Q: An arginine on a helix of the Plymouthvirus terminase small subunit pairs with two glutamates of my 67-residue, two-helix minibinder.

The target is: MSKTQTKMELVDTSESTEFKKTRMKEVRAMVSNALKKNRRIDLMDFTGTDIPRVMVALQDEVMDARNRHAKATKHISSAKQTVNIILPVVESVMETQAMHIQKLEAELEIQSERVEDAHEYSISLHQENEKLRNTVDMLR

My starting binder is: SEEEEEEEDEEIEREYQSALDILDALEEALSQYSSPQAREIRRQIRRFKRFVEELKEELRRSRRRRR

A: That is target R68, meeting binder E8 and E15. All structures and binding outcomes here are computed, not measured.

Q: Would ordering F48->H give me a better binder?

A: No, a far worse one is predicted. F48, on the binder's second helix, rests against target M55, L58, Q59 and V62. With histidine, no reliable pose emerges; the smaller, polar ring probably suits this greasy patch poorly.

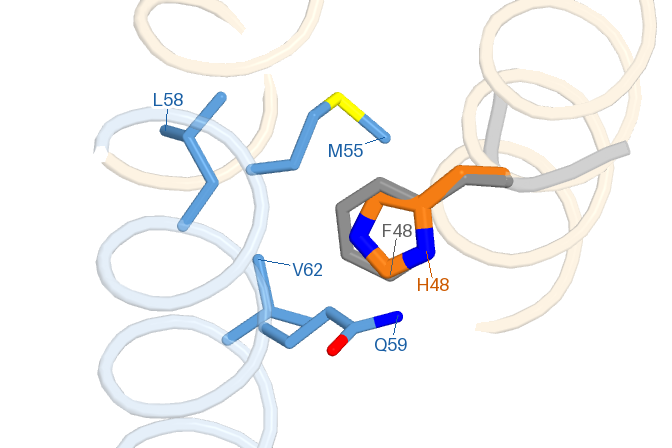
F48->H near target M55, L58, Q59 and V62, with the old side chain gray, the new orange and the target blue. Only one of the repeated predictions is pictured each time, with dashes for its possible hydrogen bonds; the text goes by what most predictions agree on, which may be fewer bonds.

Q: Does Q32->Y damage binding?

A: It does; predicted binding suffers greatly, and the binder's placement becomes uncertain. Its loop residue Q32 has no steady target partner, so contacts don't explain this.

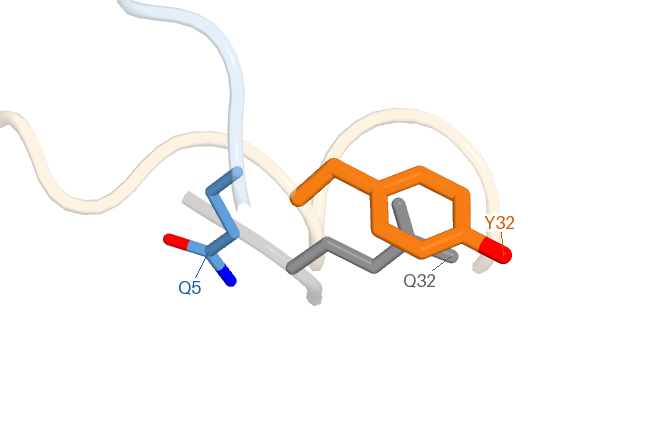
Q32->Y overlaid on the earlier pose near target Q5.

Q: Would E8->L bind any differently?

A: Essentially no differently, as modelled. Leucine on the first helix only grazes target R68, but binder E11 takes up the salt bridge, perhaps compensating. The starting design remains the baseline.

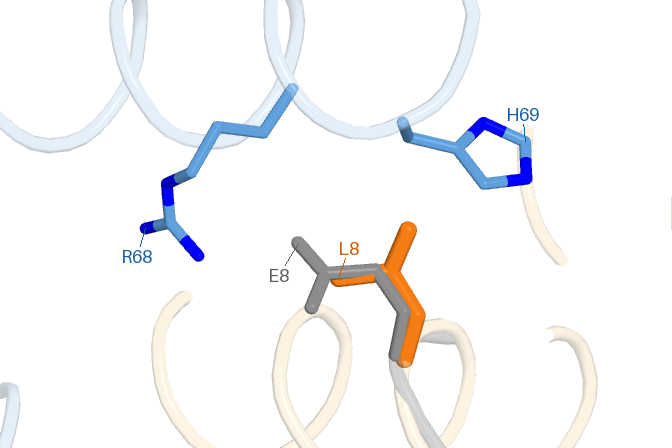
E8->L beside target R68 and H69.

Q: Is E15->Q/E58->P expected to keep, gain or lose binding?

A: Likely to lose a great deal, with no dependable pose. Glutamine removes a charge paired with target R68, while proline, replacing a residue without steady contacts, may kink the second helix. Either could be responsible.

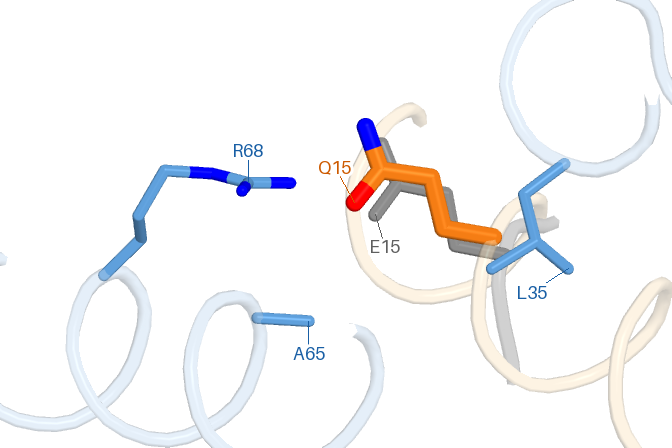
E15->Q overlaid near target L35, A65 and R68.

Q: Would A19->N give me a better binder?

A: No, a much worse one is predicted, without a settled pose. This first-helix alanine brushes target L35, L58 and V62, where a larger, polar amide probably fits badly.

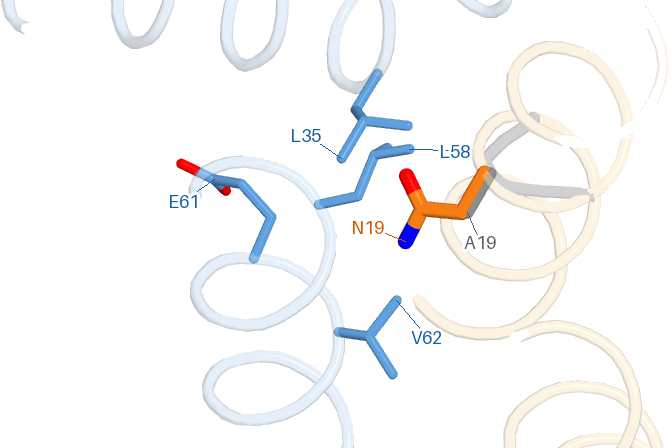
A19->N overlaid near target L35, L58, E61 and V62.

Q: Does Y33->N damage binding?

A: It doesn't; predicted binding improves. The loop tyrosine lies against target M8, whereas asparagine only skims M8 and L10. Why lighter contact helps is unclear, but N33 joins the baseline.

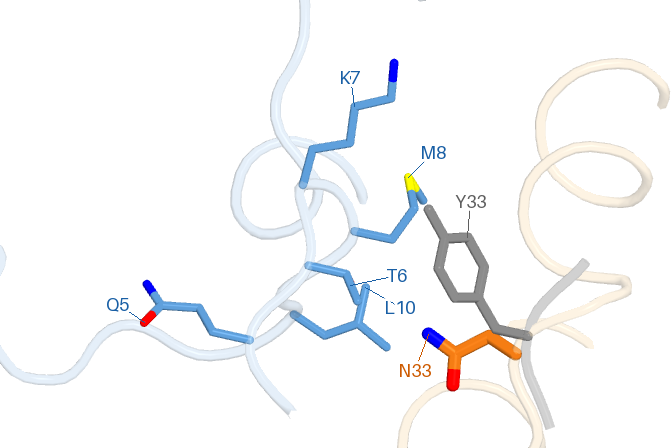
Y33->N near target M8 and L10.

Q: Would Y16->D/A25->R bind differently from that baseline?

A: Yes, far more weakly in the prediction, with no reliable placement. On the first helix, Y16 covers target V62 and A25 grazes target L43. Charge near either hydrophobic residue may be costly, but this round cannot separate them.

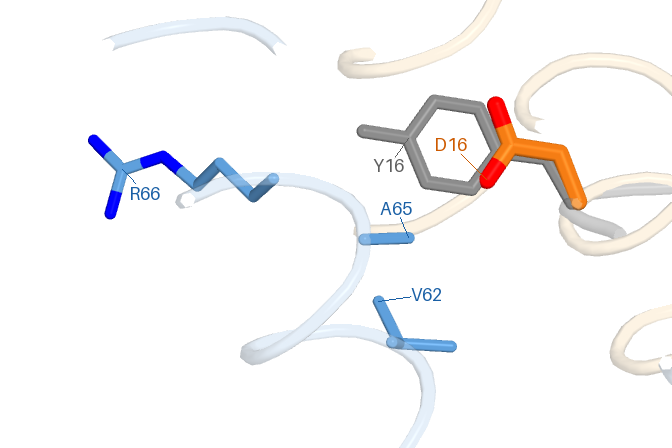
Y16->D overlaid near target V62, A65 and R66.

Q: Should I expect I45->K/L55->R to keep, gain or lose binding?

A: Expect a large loss, and no clear pose. On the second helix, I45 meets target M55 and L55 lies along target R66. Lysine may bury a charge, and arginine may repel R66.

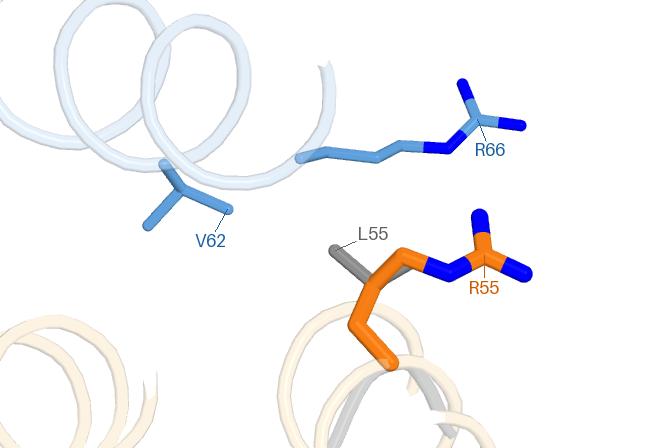
L55->R overlaid near target V62 and R66.

Q: Would ordering Y16->F improve my binder?

A: No, it is predicted to be far worse. Tyrosine contacts target V62; phenylalanine keeps that and adds A65 and R66. The missing hydroxyl seems to matter, though these contacts don't show why.

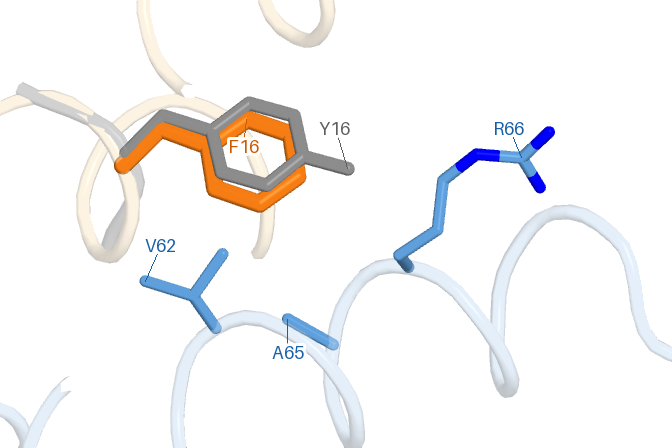
Y16->F beside target V62, A65 and R66.

Q: Does A25->S damage binding?

A: It doesn't; modelled binding is stable. A light touch on target L43 gives way to a hydrogen bond with R40, apparently an even trade. The baseline stands.

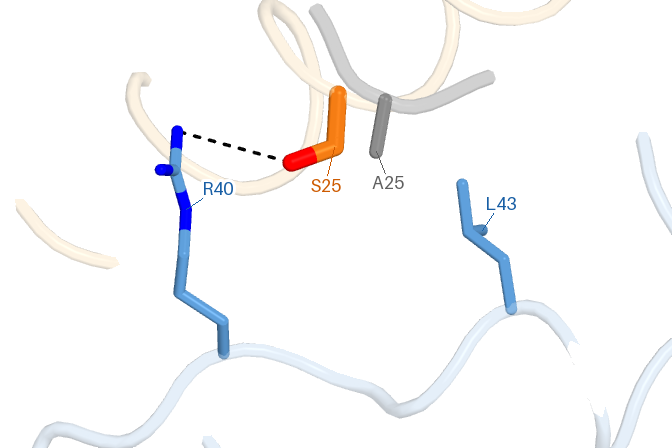
A25->S beside target R40 and L43.

Q: Would E11->K/Q44->S bind any differently?

A: Essentially no differently, by prediction. Binder position 11 loses a faint contact with target K36, position 44 still skims target M55, and binder Y16 shifts from target V62 to A65. Neither change is kept.

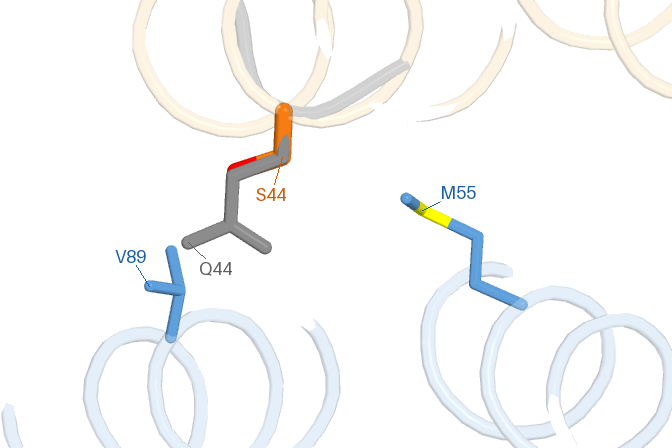
Q44->S near target M55 and V89.

Q: Is A25->H/N33->I expected to keep, gain or lose binding?

A: Likely to lose it. Histidine sits more firmly against target L43, and isoleucine against target M8. Binder Y16 and R66 gain target A65 and I76 respectively, but binder L30 loses target L10. Added packing guarantees nothing, and neither change can be singled out.

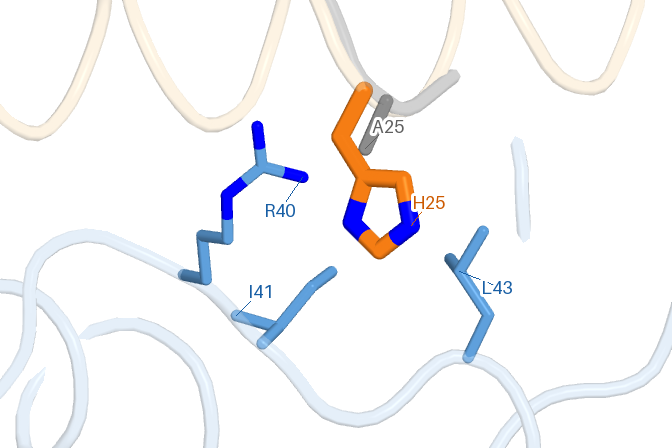
A25->H beside target R40, I41 and L43.

Q: Would I12->L give me a better binder?

A: No, a far worse one is predicted, with uncertain placement. I12, on the first helix, nestles against target R68 and H69. Leucine is similarly greasy but branches differently, so shape probably matters.

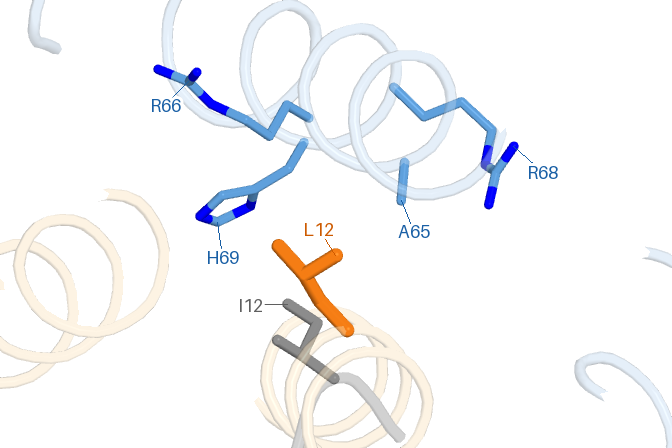
I12->L near target A65, R68 and H69.

Q: Does I12->R/L55->R damage binding?

A: It does; predicted binding suffers badly, leaving no convincing pose. Hydrophobic side chains against target R68, H69 and R66 become positive ones. Repulsion and lost fit are both plausible, at either position.

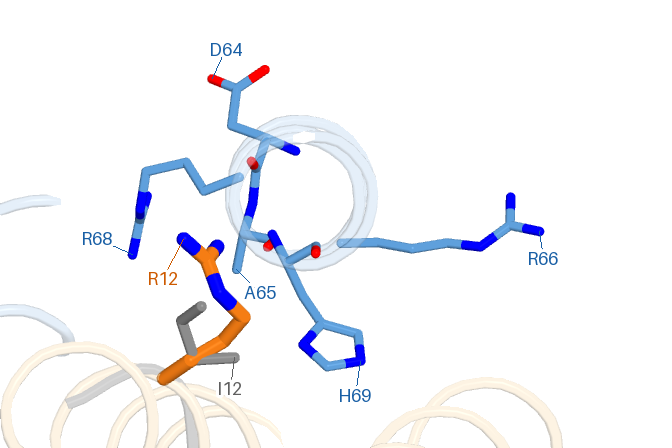
I12->R overlaid near target R66, R68 and H69.

Q: Would D9->E bind differently from the baseline?

A: Essentially no differently, as computed. Either acid on the first helix just reaches target H69. Binder E5 and Y16 pick up target I76 and A65 respectively, without evident benefit, so D9 stays.

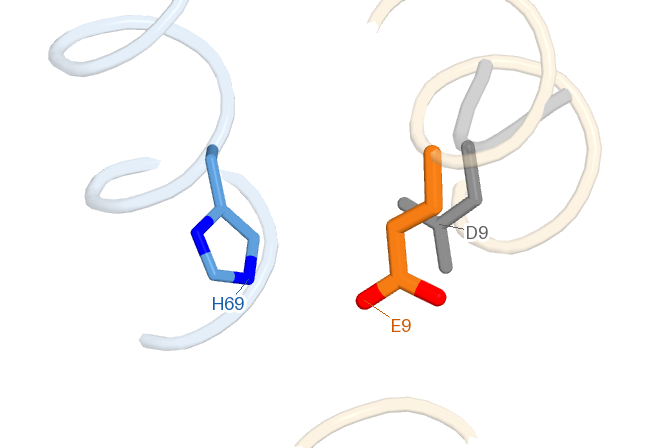
D9->E beside target H69.

Q: Is S18->M/L59->V expected to keep, gain or lose binding?

A: Likely to gain, and both changes enter the baseline. On the first helix, serine touches target L35 and hydrogen-bonds to the R39 backbone; methionine gives up that bond and spreads over A34, L35 and N38. Valine keeps the second helix's contact with target H69. Binder Y16 gains target A65 and a hydrogen bond to the target's R66 backbone. Broader packing may help, but neither change is tested alone.

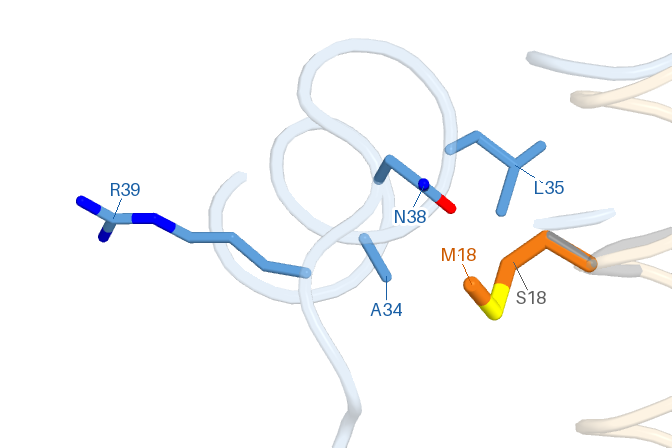
S18->M beside target A34, L35, N38 and R39.

Q: Would ordering A25->Q give me a better binder than I have now?

A: Yes, a better one is predicted, and the change is kept. Alanine now rests on target L43; glutamine instead lies along R40 and I41 and hydrogen-bonds to the I41 backbone. Binder M18 adds target R39 and R40, while binder E15 loses target L35. Glutamine may gain by combining packing with a hydrogen bond, where serine offers only a bond.

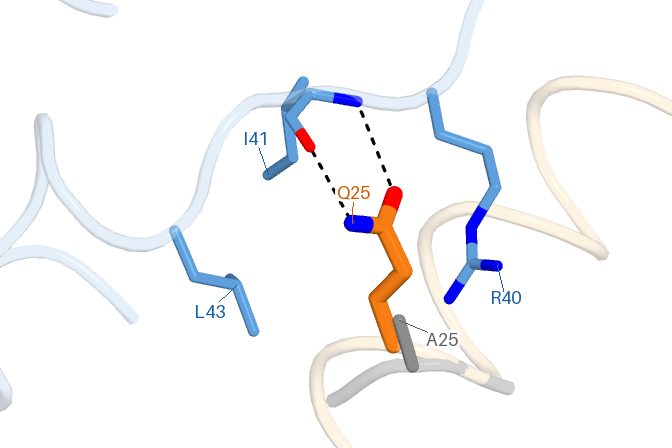
A25->Q beside target R40, I41 and L43.

Q: Which design is best overall?

A: The one carrying S18->M/A25->Q/Y33->N/L59->V, predicted to bind far better than the start, with a confidently modelled interface.

Its sequence is: SEEEEEEEDEEIEREYQMALDILDQLEEALSQNSSPQAREIRRQIRRFKRFVEELKEEVRRSRRRRR

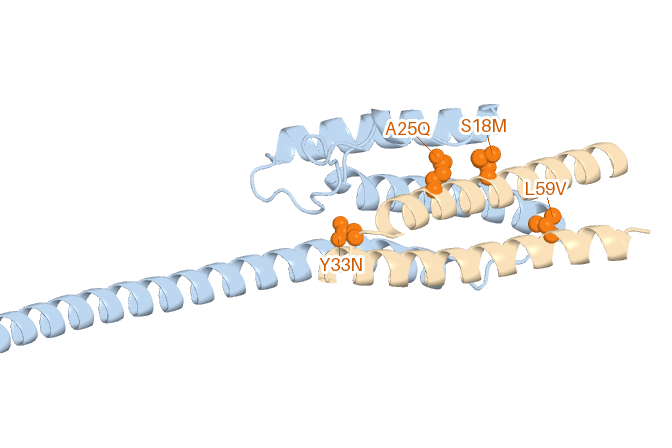
The final complex, with the target pale blue, the binder pale orange and the changed side chains as orange spheres.

Q: What does this target want from a binder?

A: The predictions favor a hydrophobic core: binder I22, L23, L26, L30, I45, F48 and V52 against the target face running from I51 to V62. They favor phenylalanine at binder position 48, a small alanine at 19, isoleucine at 12 and tyrosine at 16, with glutamates near target R68 and nonpolar side chains at 55 and 59. Along the target's N38 to I41 loop, they favor methionine at 18, seen only together with valine at 59, and a backbone-bonding glutamine at 25. In the binder's loop, they prefer asparagine to tyrosine at 33.

They disfavor polar or charged replacements in the core, tyrosine at 32, and even conservative swaps at 12 and 16. Proline within a helix and arginines facing target R66 and R68 also look risky, though that evidence comes only from paired changes.